Let's begin with a phenylalanine. It sits on a helix of our target, a putative shikimate kinase from Gammaproteobacteria, where it forms a hydrophobic patch with a nearby isoleucine, tyrosine and valine. Facing it is a 69-residue minibinder whose second helix supplies most of the interface.

Here is the target: MAKVFLIEGPVGAGKSTFSKDLSKRMSAPHINLDSWMSRLFSPDRPSTNIFEWYVARKKRCNEQIWEVALSILNSGSNVILELGLIQSDSRKSMYDLINKSGHKVSVYVLDAPKEQRRKRVQYRNISEGSTFSMEVSDEVFELASNMWEEPNEIECTKQEVIFVPQSDVDQAFQRTRR

And here is the starting binder: GEEERKALEKKDIKEMKALKASMRPIAKELKERSAKGGAKDRAEALFLLDAFANLVMLVYREKDEEEAQ

Folding the sequences together gives this model.
Amino acid sequence: MAKVFLIEGPVGAGKSTFSKDLSKRMSAPHINLDSWMSRLFSPDRPSTNIFEWYVARKKRCNEQIWEVALSILNSGSNVILELGLIQSDSRKSMYDLINKSGHKVSVYVLDAPKEQRRKRVQYRNISEGSTFSMEVSDEVFELASNMWEEPNEIECTKQEVIFVPQSDVDQAFQRTRR
Amino acid sequence: GEEERKALEKKDIKEMKALKASMRPIAKELKERSAKGGAKDRAEALFLLDAFANLVMLVYREKDEEEAQ
Repeated sequence: MAKVFLIEGPVGAGKSTFSKDLSKRMSAPHINLDSWMSRLFSPDRPSTNIFEWYVARKKRCNEQIWEVALSILNSGSNVILELGLIQSDSRKSMYDLINKSGHKVSVYVLDAPKEQRRKRVQYRNISEGSTFSMEVSDEVFELASNMWEEPNEIECTKQEVIFVPQSDVDQAFQRTRR
Repeated sequence: GEEERKALEKKDIKEMKALKASMRPIAKELKERSAKGGAKDRAEALFLLDAFANLVMLVYREKDEEEAQ
């Protein structure tokens, strides 16, 4: 039976690069919430009430992504989902949804050292590759980084959780650079 | 065109500064609410915490992509 691969980790952990690399190696579609939100909605982002505007659209986008993911799974293909699930209980809700569908889930957790993650977010690489970064305020990085909740013991016991070795993340970066 | 893109970028920078100034109190309040409330309140607060972090980083990434063009 086709399987969901969830990609999880704090800001700057290399999730998108790893997911793109994994998608090629597994011949499985990769769906990234942020990419869909940006393409579908960001051009119309208002100047006020941005958070309420974003929340409503994220809810609809999550529903659409899951519907598409189910279609992919039911056609016999695995799917790789990068959904920005930062809180442990948000991830649990997603596990419950996948399990109710009858499909299995494997969780890839990326967790690079904080200073390495900071460099990735702050690295300027304008005009090159599908993965790049511009200067990010240290304050924003710190706040987003601190919101990440590492998988707890219950999560690791109930789900197939695979902590991705840093060497594998580094190889994914090397393969997607050139 | 280009004038519209620059206006959107300046709007995004202004929005990020406002979000940044409010981030810490909002995240703290939502986390406390998720700890105290019933199951529905907890789930909603956790979704909002994820959404807050997602939005902050999305705006930064979009700014970077626009400047790269």

Every structure and binding outcome you'll meet is computed, and none has been measured. Each trial mutates the best design so far, which I'll call the parent.

## Trial 1: R42M

With R42M, the binder is predicted to bind far less tightly. Its Arg42, on the second helix, forms a salt bridge with the target's Asp89. Methionine has no charge to offer, and the variant cannot be placed reliably. Losing the bridge may contribute, but we can't tell that it is the cause. We keep the parent.

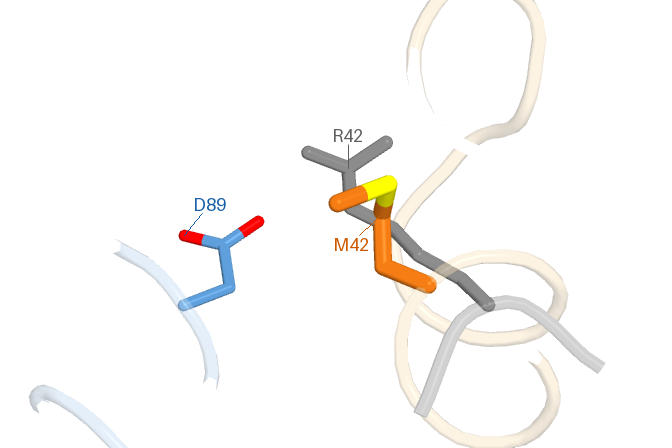
R42M, laid onto the parent's pose beside target Asp89, with the old side chain gray, the new one orange and the target residue blue. The close-ups each come from a single predicted structure, whose polar contacts are dashed; the text counts only contacts that most of the models share.

## Trial 2: N54L

Benchmarked against the parent, N54L ranks far lower for predicted binding. The binder's Asn54, midway along the second helix, rests against the target's Tyr54 and hydrogen-bonds to Lys58 and the Gly84 backbone. Leucine is similar in size but cannot make those bonds, which may be why no clear binding arrangement emerges.

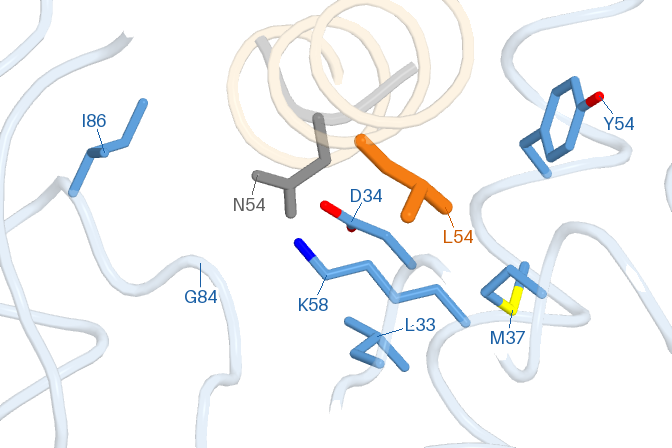
N54L among target Tyr54, Lys58 and Gly84.

## Trial 3: Y60W

Relative to the parent, Y60W is expected to bind about the same. The binder's Tyr60 lies against the target's Ser137 and Val140. Tryptophan also reaches Val121 and Phe132 and hydrogen-bonds to Ser137, while binder Asp12 meets Phe132. The added contacts bring no evident advantage, so tyrosine stays.

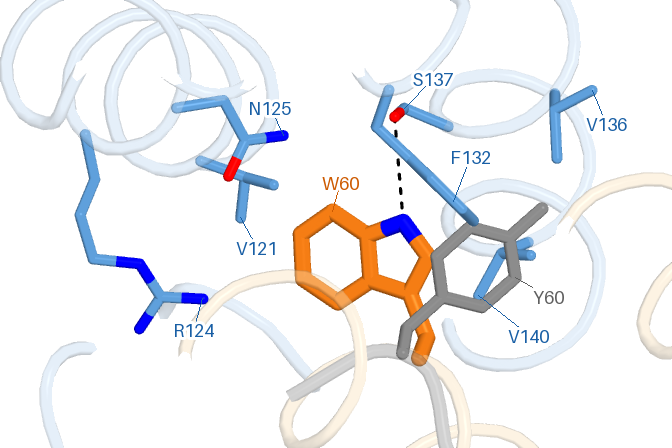
Y60W with target Val121, Phe132, Ser137 and Val140.

## Trial 4: L48F

With L48F, modelled binding weakens. The binder's Leu48 nestles against Phe51, our opening phenylalanine, and Val55 on the target. The replacement is still hydrophobic, yet it leaves the binder's placement uncertain. Perhaps a rigid ring is too bulky here.

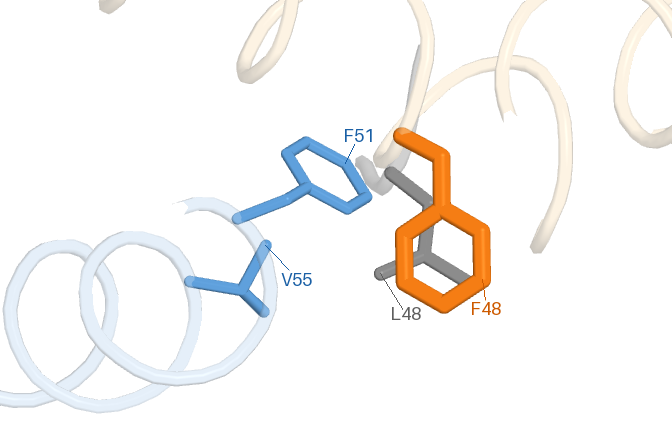
L48F facing target Phe51 and Val55.

## Trial 5: R61M

R61M ranks about level with the parent for computed binding. The binder's Arg61 pairs with the target's Asp34, whereas methionine only grazes Val121, Arg124, Asn125 and Ser137. The binder shifts, and its Lys20 stops packing against target Glu139. The Asp34 bridge seems dispensable, but without a gain we keep arginine.

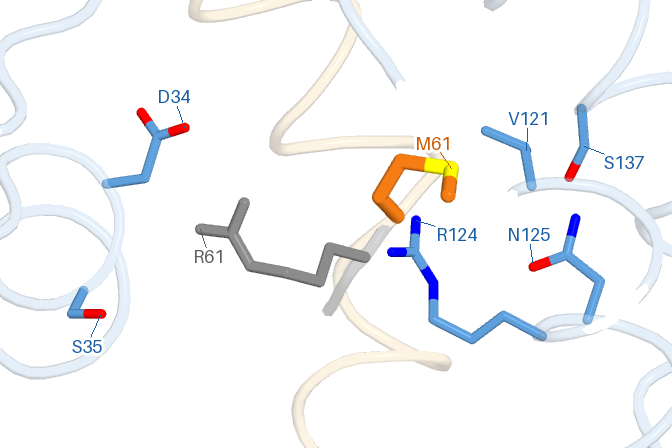
R61M near target Asp34, Val121, Arg124, Asn125 and Ser137.

## Trial 6: N54Q

Relative to the parent, N54Q is predicted to bind far worse. Glutamine keeps the amide but adds a carbon, and no dependable complex results. Taken with the leucine variant, this suggests that the target's Lys58 and Gly84 need a polar partner with just asparagine's reach.

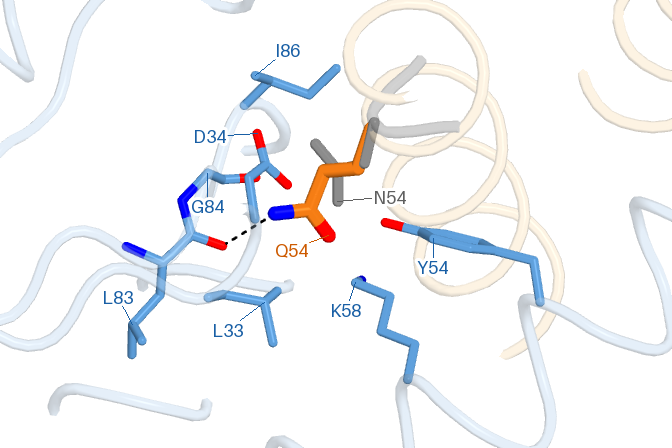
N54Q beside target Tyr54, Lys58 and Gly84.

## Trial 7: L55M

With L55M, the modelled binder holds on about as tightly. Methionine touches the same target residues as the binder's Leu55: Ile50, Phe51 and Tyr54. One sizeable hydrophobic side chain apparently stands in for another, and the parent remains.

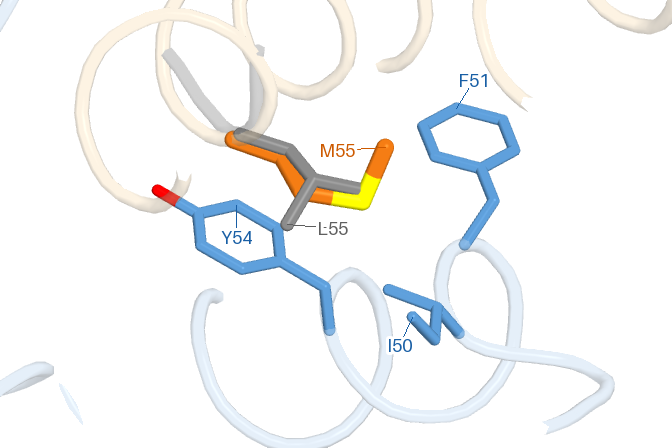
L55M against target Ile50, Phe51 and Tyr54.

## Trial 8: L48V

Benchmarked against the parent, L48V ranks lower for predicted binding. We get no trustworthy structure, but the shorter valine may fall short of the target's Phe51 and Val55. Larger and smaller replacements have now both lost, so leucine's shape probably matters.

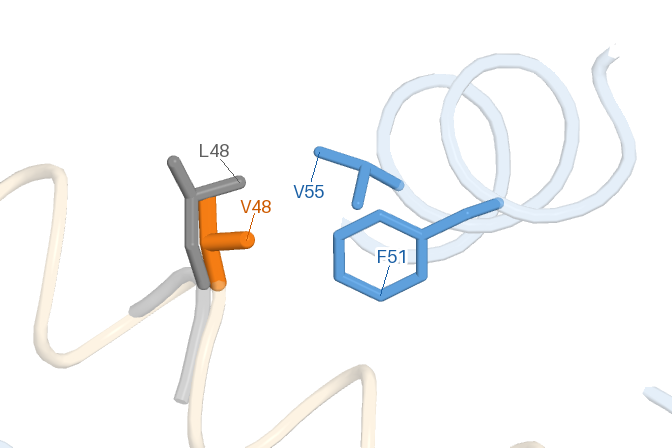
L48V opposite target Phe51 and Val55.

## Trial 9: L55A

Relative to the parent, L55A is expected to bind far worse. Alanine removes most of the side chain that covers the target's Ile50, Phe51 and Tyr54, and the binder finds no convincing position. Since methionine is tolerated, the likely requirement is hydrophobic bulk.

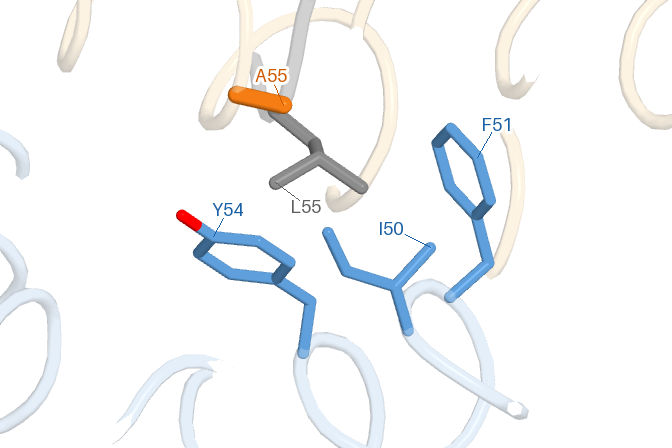
L55A with target Ile50, Phe51 and Tyr54.

## Trial 10: E67L

With E67L, the binder is predicted to bind far more tightly. Its Glu67, near the end of the second helix, has no lasting contact with the target. Leucine settles against Phe132 in a target loop, plausibly because a hydrocarbon suits that ring better than a charge does.

On the first helix, binder Glu9 gains hydrogen bonds to the backbone of target Thr131 and Phe132. Notice, too, that binder Arg42 loses its bridge to Asp89, so that bridge alone hardly explains our first trial. E67L becomes the parent.

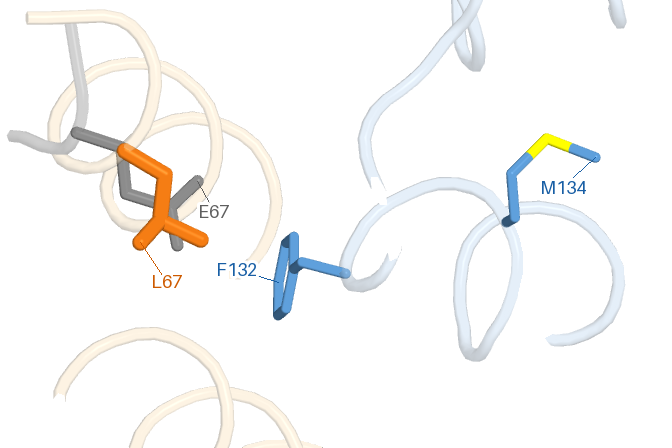
E67L beside target Phe132 and Met134.

## Trial 11: L46S

Set against this new parent, L46S ranks about equally for computed binding. Like the binder's Leu46, serine touches the target's Gln87 and Asp89 and bonds through its backbone to Ser90. Elsewhere, the Arg42 bridge returns and binder Leu30 leaves target Phe51, among other adjustments. These polar surroundings seem not to need leucine's bulk, but we don't carry serine forward.

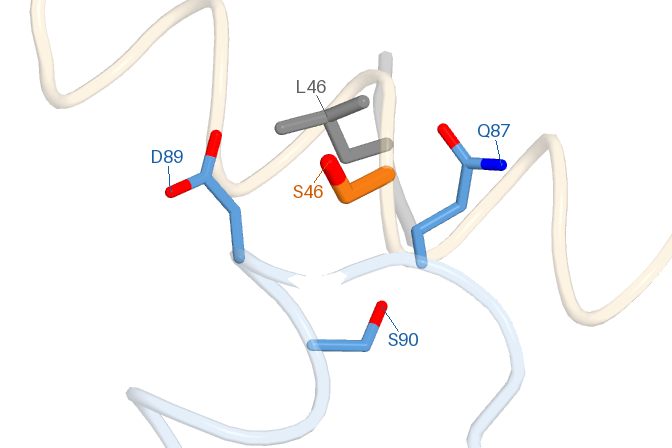
L46S near target Gln87, Asp89 and Ser90.

## Trial 12: L19F

Relative to the parent, L19F is predicted to bind worse. Leu19, on the binder's first helix, only brushes the target's Ile50, and phenylalanine makes fuller contact. But binder Glu9 leaves target Thr131 and Phe132 for Ile126 and Ser127. The local gain may cost a better arrangement at that loop, so leucine stays.

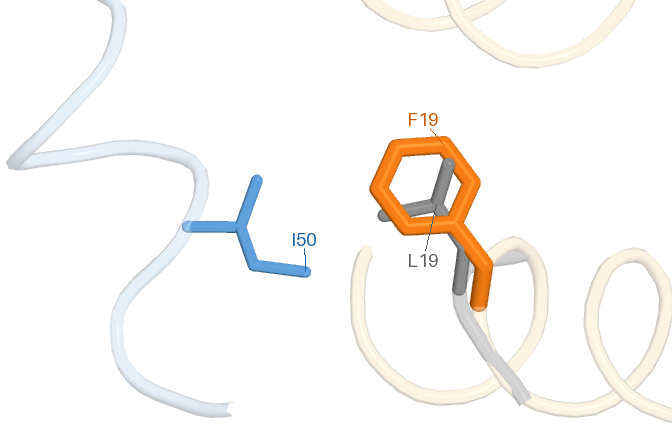
L19F next to target Ile50.

## Trial 13: F52V

With F52V, modelled binding tightens. Phe52, on the binder's second helix, contacts the target's Phe51, Leu143 and Met147, and valine gives up Leu143. Meanwhile binder Met16 gains target Phe132 and Val140, and the Arg42 bridge re-forms, although binder Leu30 loses Phe51. The smaller side chain may let the helices seat better. Our parent is now F52V+E67L.

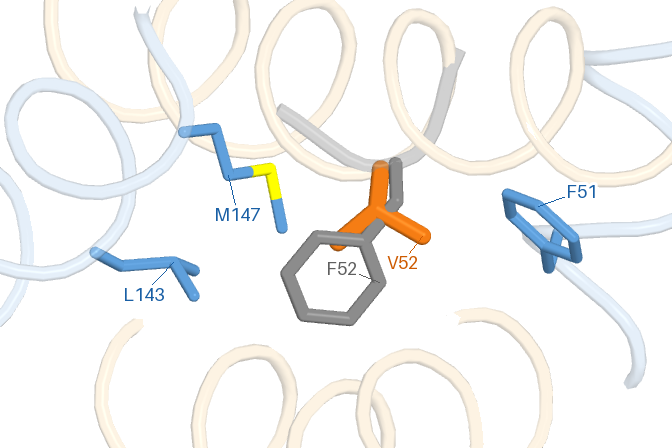
F52V among target Phe51, Leu143 and Met147.

## Trial 14: D50M

Benchmarked against the parent, D50M ranks far lower for predicted binding. The binder's Asp50 hydrogen-bonds to the target's Ser90 and to the loop backbone at Ile86 and Gln87. A carboxylate suits backbone amides well. Methionine presumably leaves them unsatisfied, and the variant has no well-defined place on the target.

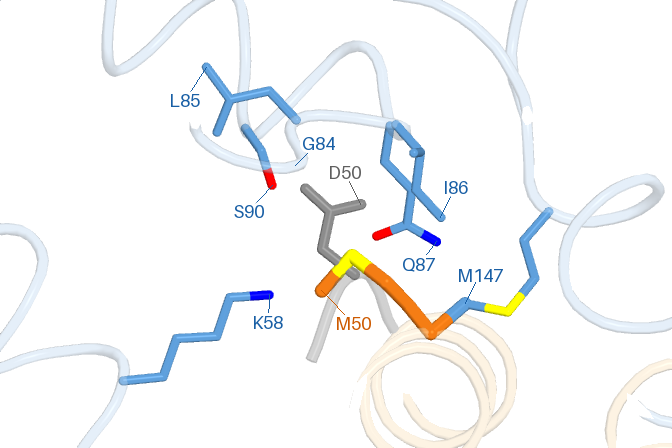
D50M with target Ile86, Gln87 and Ser90.

## Trial 15: E62D

Relative to the parent, E62D is expected to bind about the same. Like the binder's Glu62, aspartate hydrogen-bonds to the target's Ser38 and Ser42 and pairs with Arg45. Nearby packing adjusts, and binder Lys63 approaches the like-charged Arg45. Either acid seems to serve, and we keep glutamate.

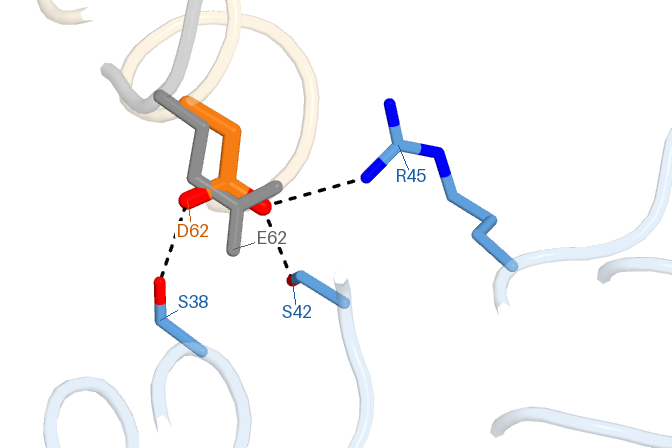
E62D facing target Ser38, Ser42 and Arg45.

## What the target wants

The best design overall is F52V+E67L, which ranks far above the start for predicted binding and has a confidently modelled interface.

Here is its sequence: GEEERKALEKKDIKEMKALKASMRPIAKELKERSAKGGAKDRAEALFLLDAVANLVMLVYREKDEELAQ

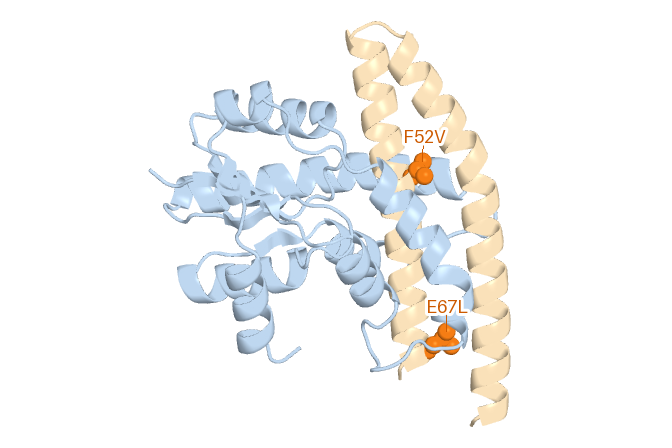
The final complex, with the target pale blue, the binder pale orange and the side chains changed by F52V+E67L as orange spheres.

So what should you take away? At the centre of the binder's second helix, the predictions favor short polar side chains, Asp50 and Asn54, bonded to the target's loop from Gly84 to Gln87. Around target Phe51, they favor well-fitted hydrophobic residues on the binder: leucine at 48, leucine or methionine at 55, and valine over phenylalanine at 52. They also favor leucine at 67 against target Phe132, and arginine over methionine at 42, for reasons the contacts don't settle.

Binder positions 46, 60, 61 and 62 tolerate the alternatives tried. For good predicted binding, avoid making the central polar residues hydrophobic, lengthening Asn54, resizing Leu48, trimming Leu55 to alanine or putting phenylalanine at 19.